The target is the head-tail adaptor protein from Caulobacteraceae.

Target sequence: MPGAGDLCDRITFEARGEDANGDPLGPWAPQFTVWAQMVWLRGSEAALQQRLEGRQPVAIVVRTSSQTRGITTAWRAVNARNAEQRFNITAVSAAKEPGLIDVLATMGGATG

Starting minibinder: SEELRIFERIDRNMRRDHAEAARDQAAGEPILPAGEEITPGQLAELEALLDWIEEWIEQQRAAQ

Structure prediction before any mutation:
């Protein structure tokens, strides 16, 4: 239900290649940058740690286009205004009728 | 609020997509519905996120 004013975030979607074994290889390559609405799923930090292993859920809503139809869970999203915010894409629900694509993603978690 | 409406749509649509995949598997079509193959770990992660979203939705409705 977002109007044009609600798509106030800039999100770059990136893909990466695969080696001969089918494993991800090489640098993330930007595919496109679009206006989007980022919606953070708020919760207590303790509950996120216990149930989601510290990953922060976020919804990224974009308009359907020839570009955004190509988004897959093998891609990632990056906040173009803060490159430290990088989102692993968990699911993509392609629009059935309203011209939107919903991207469910997570940020963070233990990496180290 | 707008956040509530967005997550209600996400929950509805993604649970529908998974229900369709389960139905297709039961009908003897083992191929993933809209995406590539999903591992058990990826499926568990998605289910945990959807459960979290559903509980969040219930809390928002109760808090008015």

All structures and binding outcomes here are computed predictions, not laboratory measurements.

## R9→M

The first variant replaced R9, in the binder's first helix, which formed a salt bridge with target D102. In the R9→M variant, the binder's predicted hold on the target was weaker, and the starting design stayed ahead. No reliable bound arrangement emerged, but the likely cost was removing the positive partner of that aspartate.

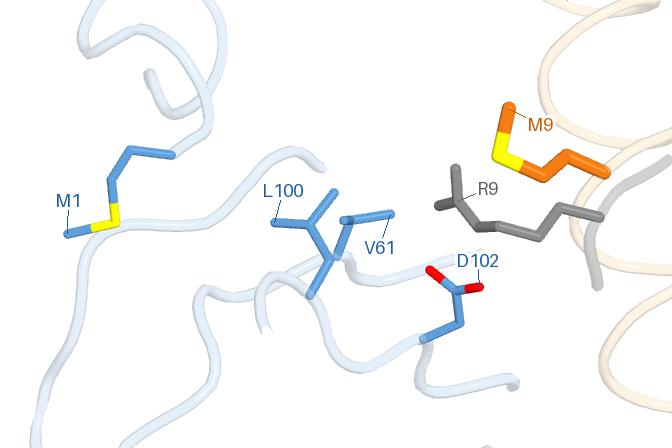
R9→M beside target V61, L100 and D102, with the old side chain gray, the new one orange and target residues blue. The close-ups each come from a single predicted structure, whose polar contacts are dashed; the description keeps to bonds found in a majority of the models.

## E55→Q

In the binder's second helix, E55 paired its charge with target R51. For E55→Q, the computed binding verdict was neutral, and the change was not kept. Glutamine found no lasting partner, which suggests that this salt bridge contributed little.

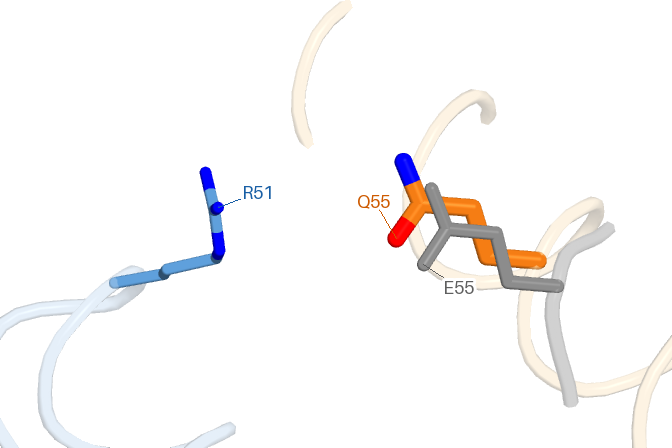
E55→Q next to target R51.

## M14→A and L50→Q

Binder M14 rested against target A91, V92, S93 and L104, all on strands, while binder L50 only grazed that leucine. The prediction for M14→A with L50→Q was that binding went sharply down, so both were dropped. The variant could not be placed with confidence. Alanine probably left empty the space methionine had filled, though the glutamine may share the blame.

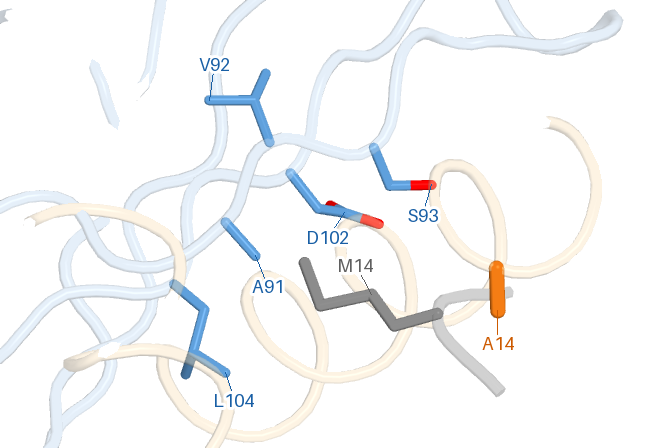
M14→A laid onto the earlier pose, with target A91, V92, S93 and L104.

## R5→E and E45→I

Binder R5 brushed target M1, while binder E45 made a salt bridge to target R55 and a hydrogen bond to target T90. Once R5→E and E45→I were in the sequence, predicted affinity was about unchanged, and neither was retained. The new glutamate had no steady contact. Isoleucine gave up the polar bonds but still lay against target R55, perhaps offsetting their loss.

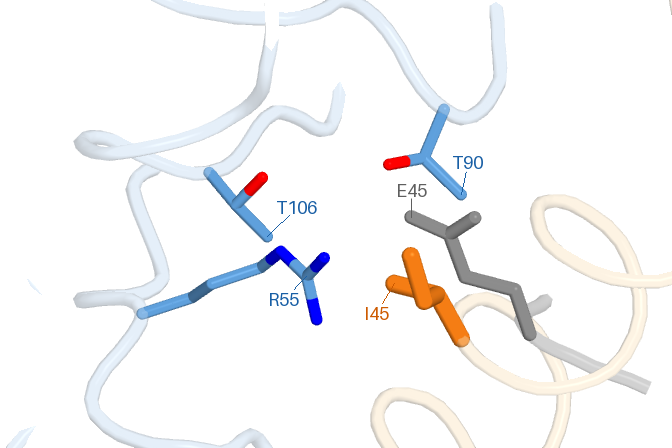
E45→I with target R55, T90 and T106.

## I53→V

I53, on the binder's second helix, sat against target L41 and L104. I53→V left an about equally good binder in the prediction, so isoleucine stayed. The shorter valine only skimmed target L41, implying that the full reach of isoleucine was dispensable.

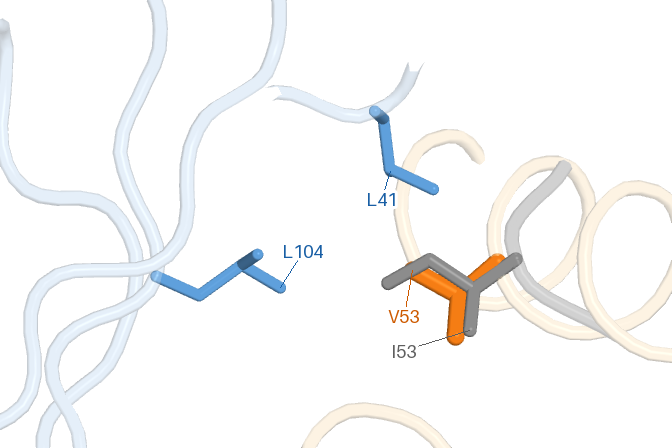
I53→V near target L41 and L104.

## N13→L and D17→N

Binder N13 and D17 both lightly touched target S93, and the asparagine also reached target D102. With N13→L and D17→N in place, predicted binding fell steeply, and the pair was discarded. There was no trustworthy pose to inspect. Leucine may have suited these polar neighbors poorly, but its effect could not be separated from the loss of the binder's aspartate.

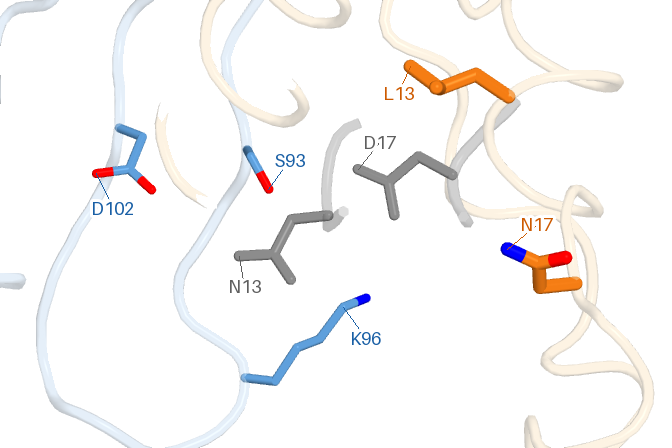
N13→L and D17→N laid onto the earlier pose, beside target S93, K96 and D102.

## E2→Y and R5→Q

Binder E2 hydrogen-bonded to target Q37 while sitting near the like charge of target D6, and binder R5 just reached target M1. In the variant with E2→Y and R5→Q, the modelled hold was essentially unchanged, and neither change went forward. Tyrosine leaned on target Q37, and glutamine made no consistent contact. This end of the helix appeared tolerant.

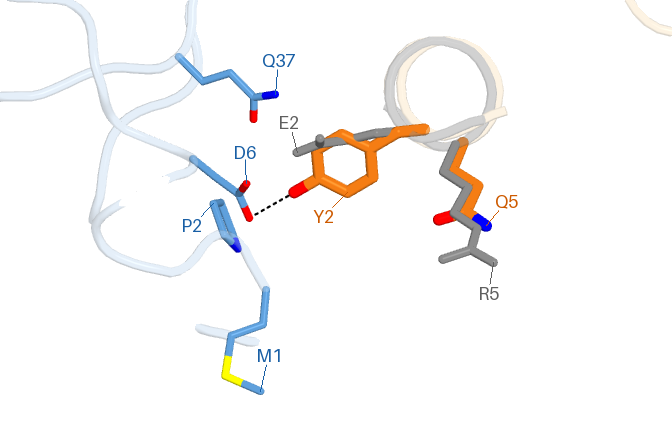
E2→Y and R5→Q with target M1, D6 and Q37.

## W56→L

Binder W56 lay against target L41 and hydrogen-bonded to the backbone of target R42. For W56→L, the predicted verdict on binding was neutral, so tryptophan remained. Leucine kept the packing but could not make the hydrogen bond. Other contacts shifted and may have balanced out: binder I10 gained target L104, for example, while binder M14 lost it.

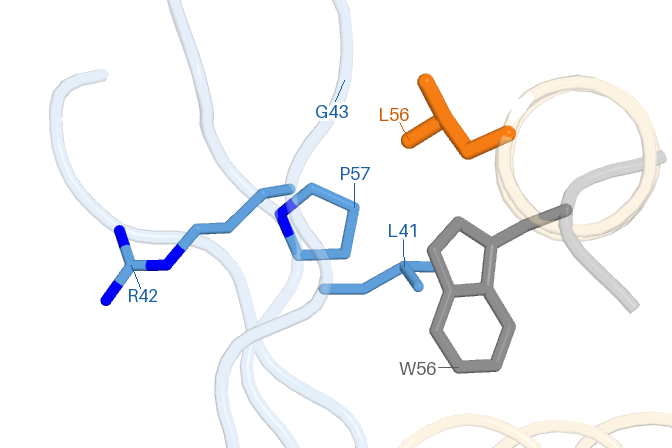
W56→L beside target L41, R42 and G43.

## I53→L

This change swapped binder I53, the neighbor of target L41 and L104, for its isomer. The computed call for I53→L was that binding went down, and it was set aside. Leucine kept target L41 but lost L104. Valine had lost that contact without penalty, so shape is the likelier explanation: valine and isoleucine branch next to the backbone, whereas leucine branches farther out.

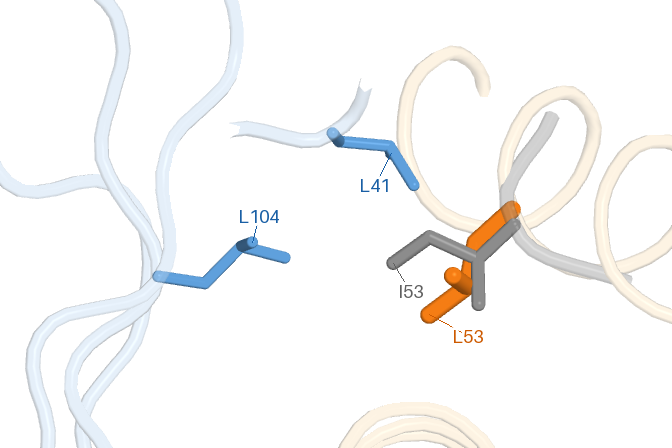
I53→L with target L41 and L104.

## R9→Y

Here an aromatic ring replaced binder R9, the salt-bridge partner of target D102. Once R9→Y was in the sequence, expected affinity was far lower, and arginine stayed. The binding geometry was uncertain. Neither tyrosine nor methionine carries a positive charge, which supports the inference that the charge pair mattered.

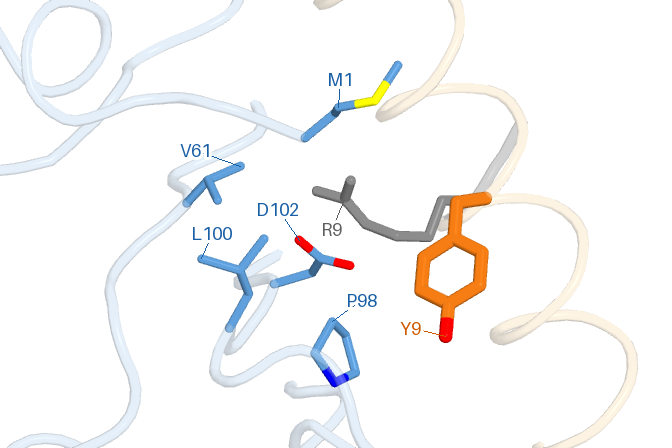
R9→Y laid onto the earlier pose, near target V61, L100 and D102.

## W52→L

Binder W52 spread across target L41 and G43 and the helical target residues A47, L48, R51 and L52. W52→L left a much stronger predicted binder, which became the best design so far.

Leucine covered a smaller patch, made of target L48, R51 and L52. Elsewhere, binder I10 gained target A59 and L104, and binder R16 no longer sat near the like charge of target K96, although binder E45 lost its salt bridge. Removing the bulky ring may have let both helices settle more comfortably.

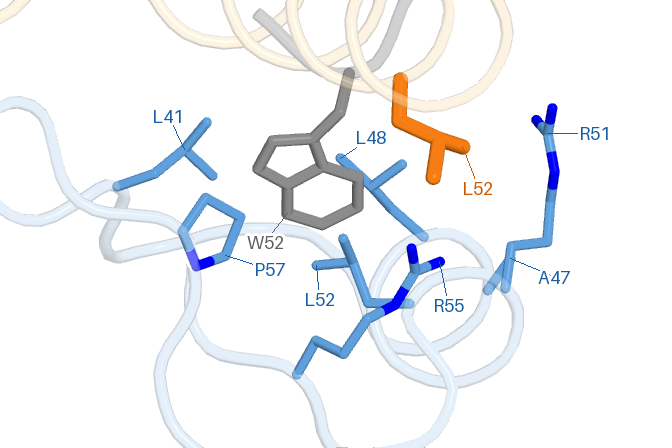
Binder W52→L among target L41, L48, R51 and L52.

## I10→R

In the best design so far, I10 on the first helix nestled against target A59, D102 and L104. With I10→R in place, modelled binding fell a long way, and the change was rejected. No dependable pose resulted. Despite the nearby aspartate, a long, charged side chain probably fitted badly in this partly hydrophobic spot.

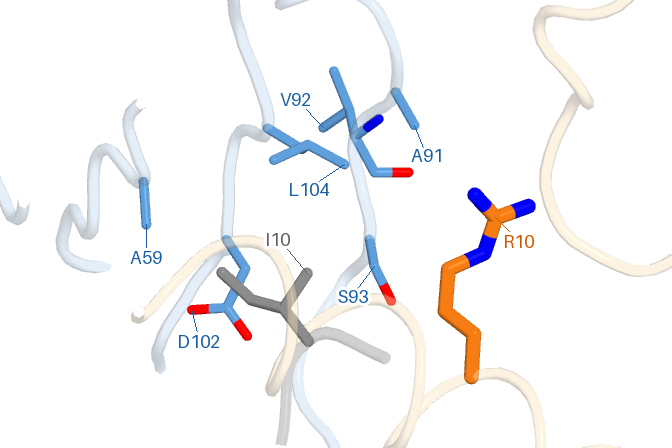
I10→R laid onto the earlier pose, with target A59, D102 and L104.

## N13→Y

Binder N13 made only glancing contact with target S93, A95, K96 and D102. In the N13→Y variant, the predicted hold was far weaker, so asparagine was retained. The binder's placement was unresolved, but a large ring may simply have lacked room. Light contact does not always mean spare space.

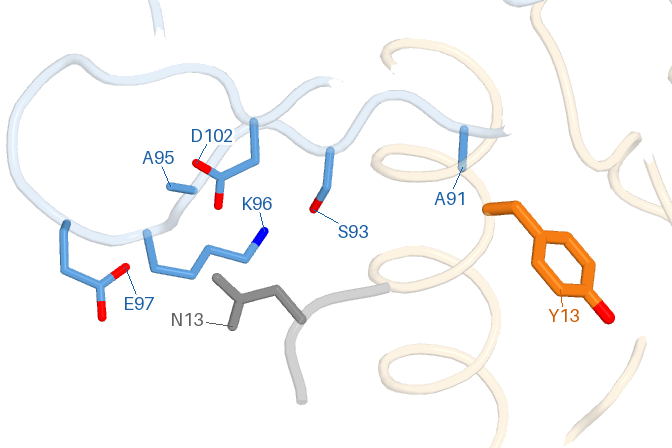
N13→Y laid onto the earlier pose, beside target S93, A95, K96 and D102.

## D24→Q and L49→I

Binder D24 had no regular target partner, while binder L49 rested on target T90 and L104. For D24→Q with L49→I, the computed binding verdict was favorable, and both joined the best design so far.

Isoleucine kept those contacts and added target L52 and T106. Binder E45 regained its salt bridge to target R55, while binder I10 and L52 lost some packing. A better fit at position 49 is plausible, but neither change was tested alone.

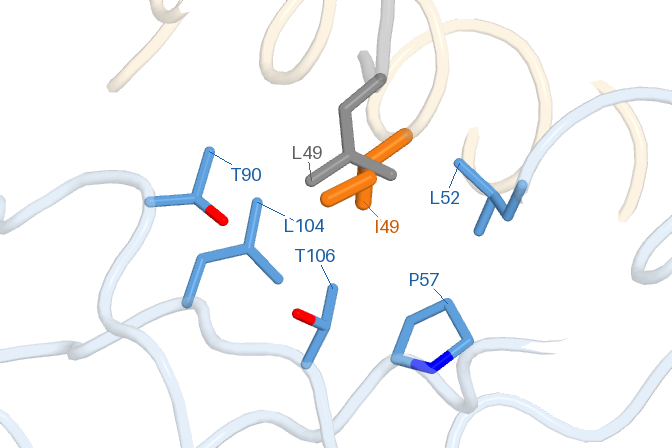
L49→I with target L52, T90, L104 and T106.

## N13→H and I49→T

Binder N13 skimmed target S93, A95 and D102, and binder I49 pressed against target L52, T90, L104 and T106. The call for N13→H with I49→T was that predicted binding went down, and neither was kept.

Histidine stayed in faint contact with target S93 and D102, while binder D17 lost a hydrogen bond to that serine. Threonine picked up target P57 but let go of target L52 and T90. Crowding at position 13, looser packing at 49, or both could have been responsible.

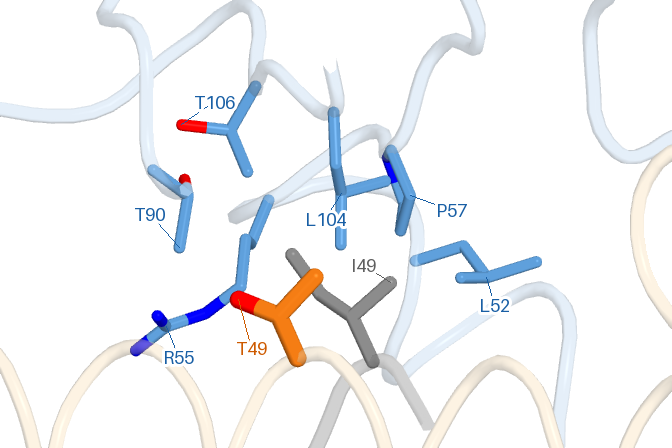
I49→T among target L52, P57, T90, L104 and T106.

## I53→M

Binder I53 still touched target L41 and L104 when methionine took its place. Once I53→M was in the sequence, computed affinity was lower, and the change was dropped. Methionine held only target L41, and binder F7 and M14 lost some of their packing too. Like leucine, it lacks a branch beside the backbone, again suggesting a preference for that compact shape.

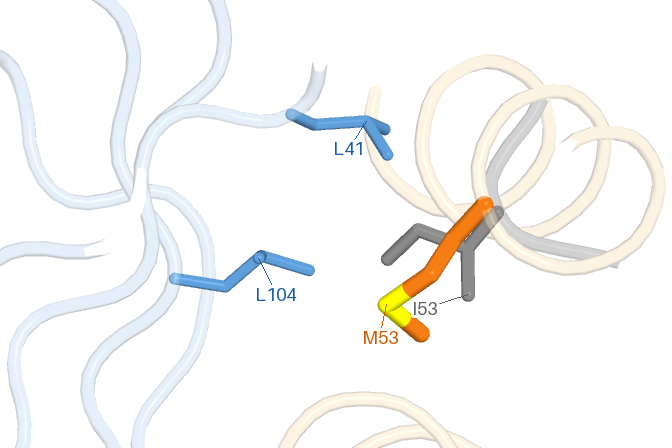
I53→M near target L41 and L104.

## P33→L

P33, in the loop between the binder's helices, had no persistent contact with the target. P33→L left a stronger binder by prediction and was carried forward. Leucine settled against target A91, and binder E36 gained packing and hydrogen bonds with target T73, including its backbone. Replacing rigid proline may have freed the loop while adding hydrophobic contact. Those hydrogen bonds had also appeared with I53→M, so they alone did not guarantee a gain.

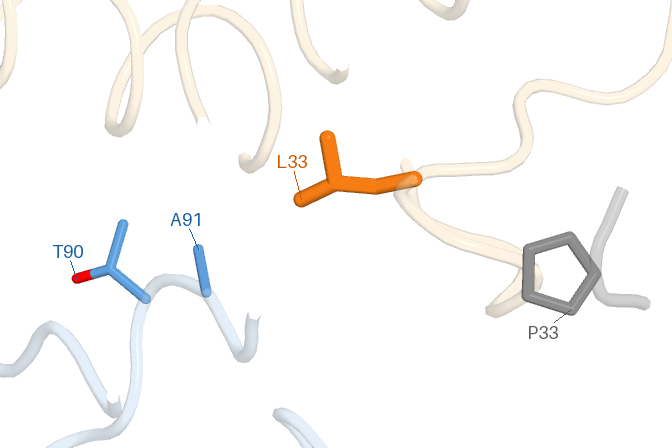
P33→L beside target T90 and A91, with the old binder laid onto the new pose.

## E2→A and I49→N

Binder E2 lay near the negative charge of target D6, while binder I49 contacted target L52, P57, T90, L104 and T106. With E2→A and I49→N in place, predicted binding stayed roughly level, and the pair was not adopted.

Alanine made no stable contact. Asparagine kept target P57 and hydrogen-bonded to target R55, T90 and T106. These bonds may have replaced the lost packing, or relief of charge repulsion at position 2 may have masked a cost.

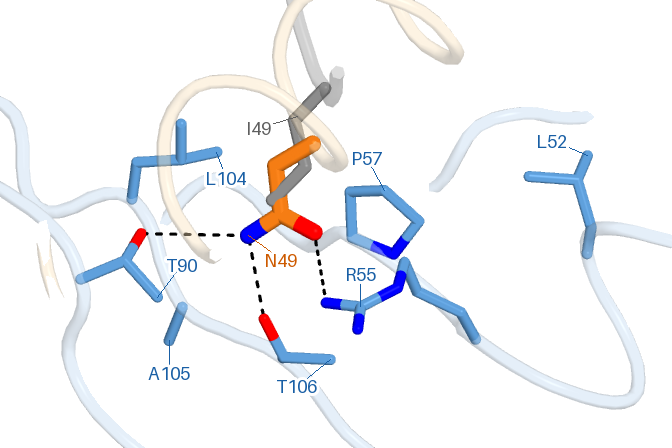
I49→N with target R55, P57, T90 and T106.

## What the target wants

The best design overall combined D24→Q, P33→L, L49→I and W52→L. It had a confidently modelled interface and was predicted to bind far better than the start.

Final sequence: SEELRIFERIDRNMRRDHAEAARQQAAGEPILLAGEEITPGQLAELEAILDLIEEWIEQQRAAQ

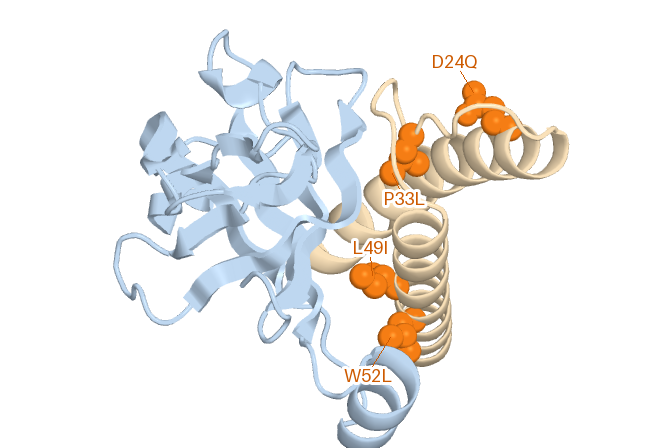
The final complex, with the target pale blue, the binder pale orange and side chains that differ from the start as orange spheres.

On the binder's first helix, the predictions favor a positive R9 facing target D102, hydrophobic I10 and probably M14 against the target's strands, and a small polar residue at 13. Binder F7 also packs against target V39, W40 and L41, but was never varied. In the loop, they favor leucine at 33, reaching target A91.

On the second helix, they favor leucine over tryptophan at 52 and isoleucine or valine at 53. Isoleucine suits 49, where hydrogen-bonding asparagine may be an alternative, though both were tested only alongside other changes. Binder positions 2, 5, 45, 55 and 56 tolerated the replacements tried.

The predictions argue against neutralizing position 9, arginine at 10, tyrosine at 13, and leucine or methionine at 53. They also disfavor the pairs M14→A with L50→Q, N13→L with D17→N, and N13→H with I49→T.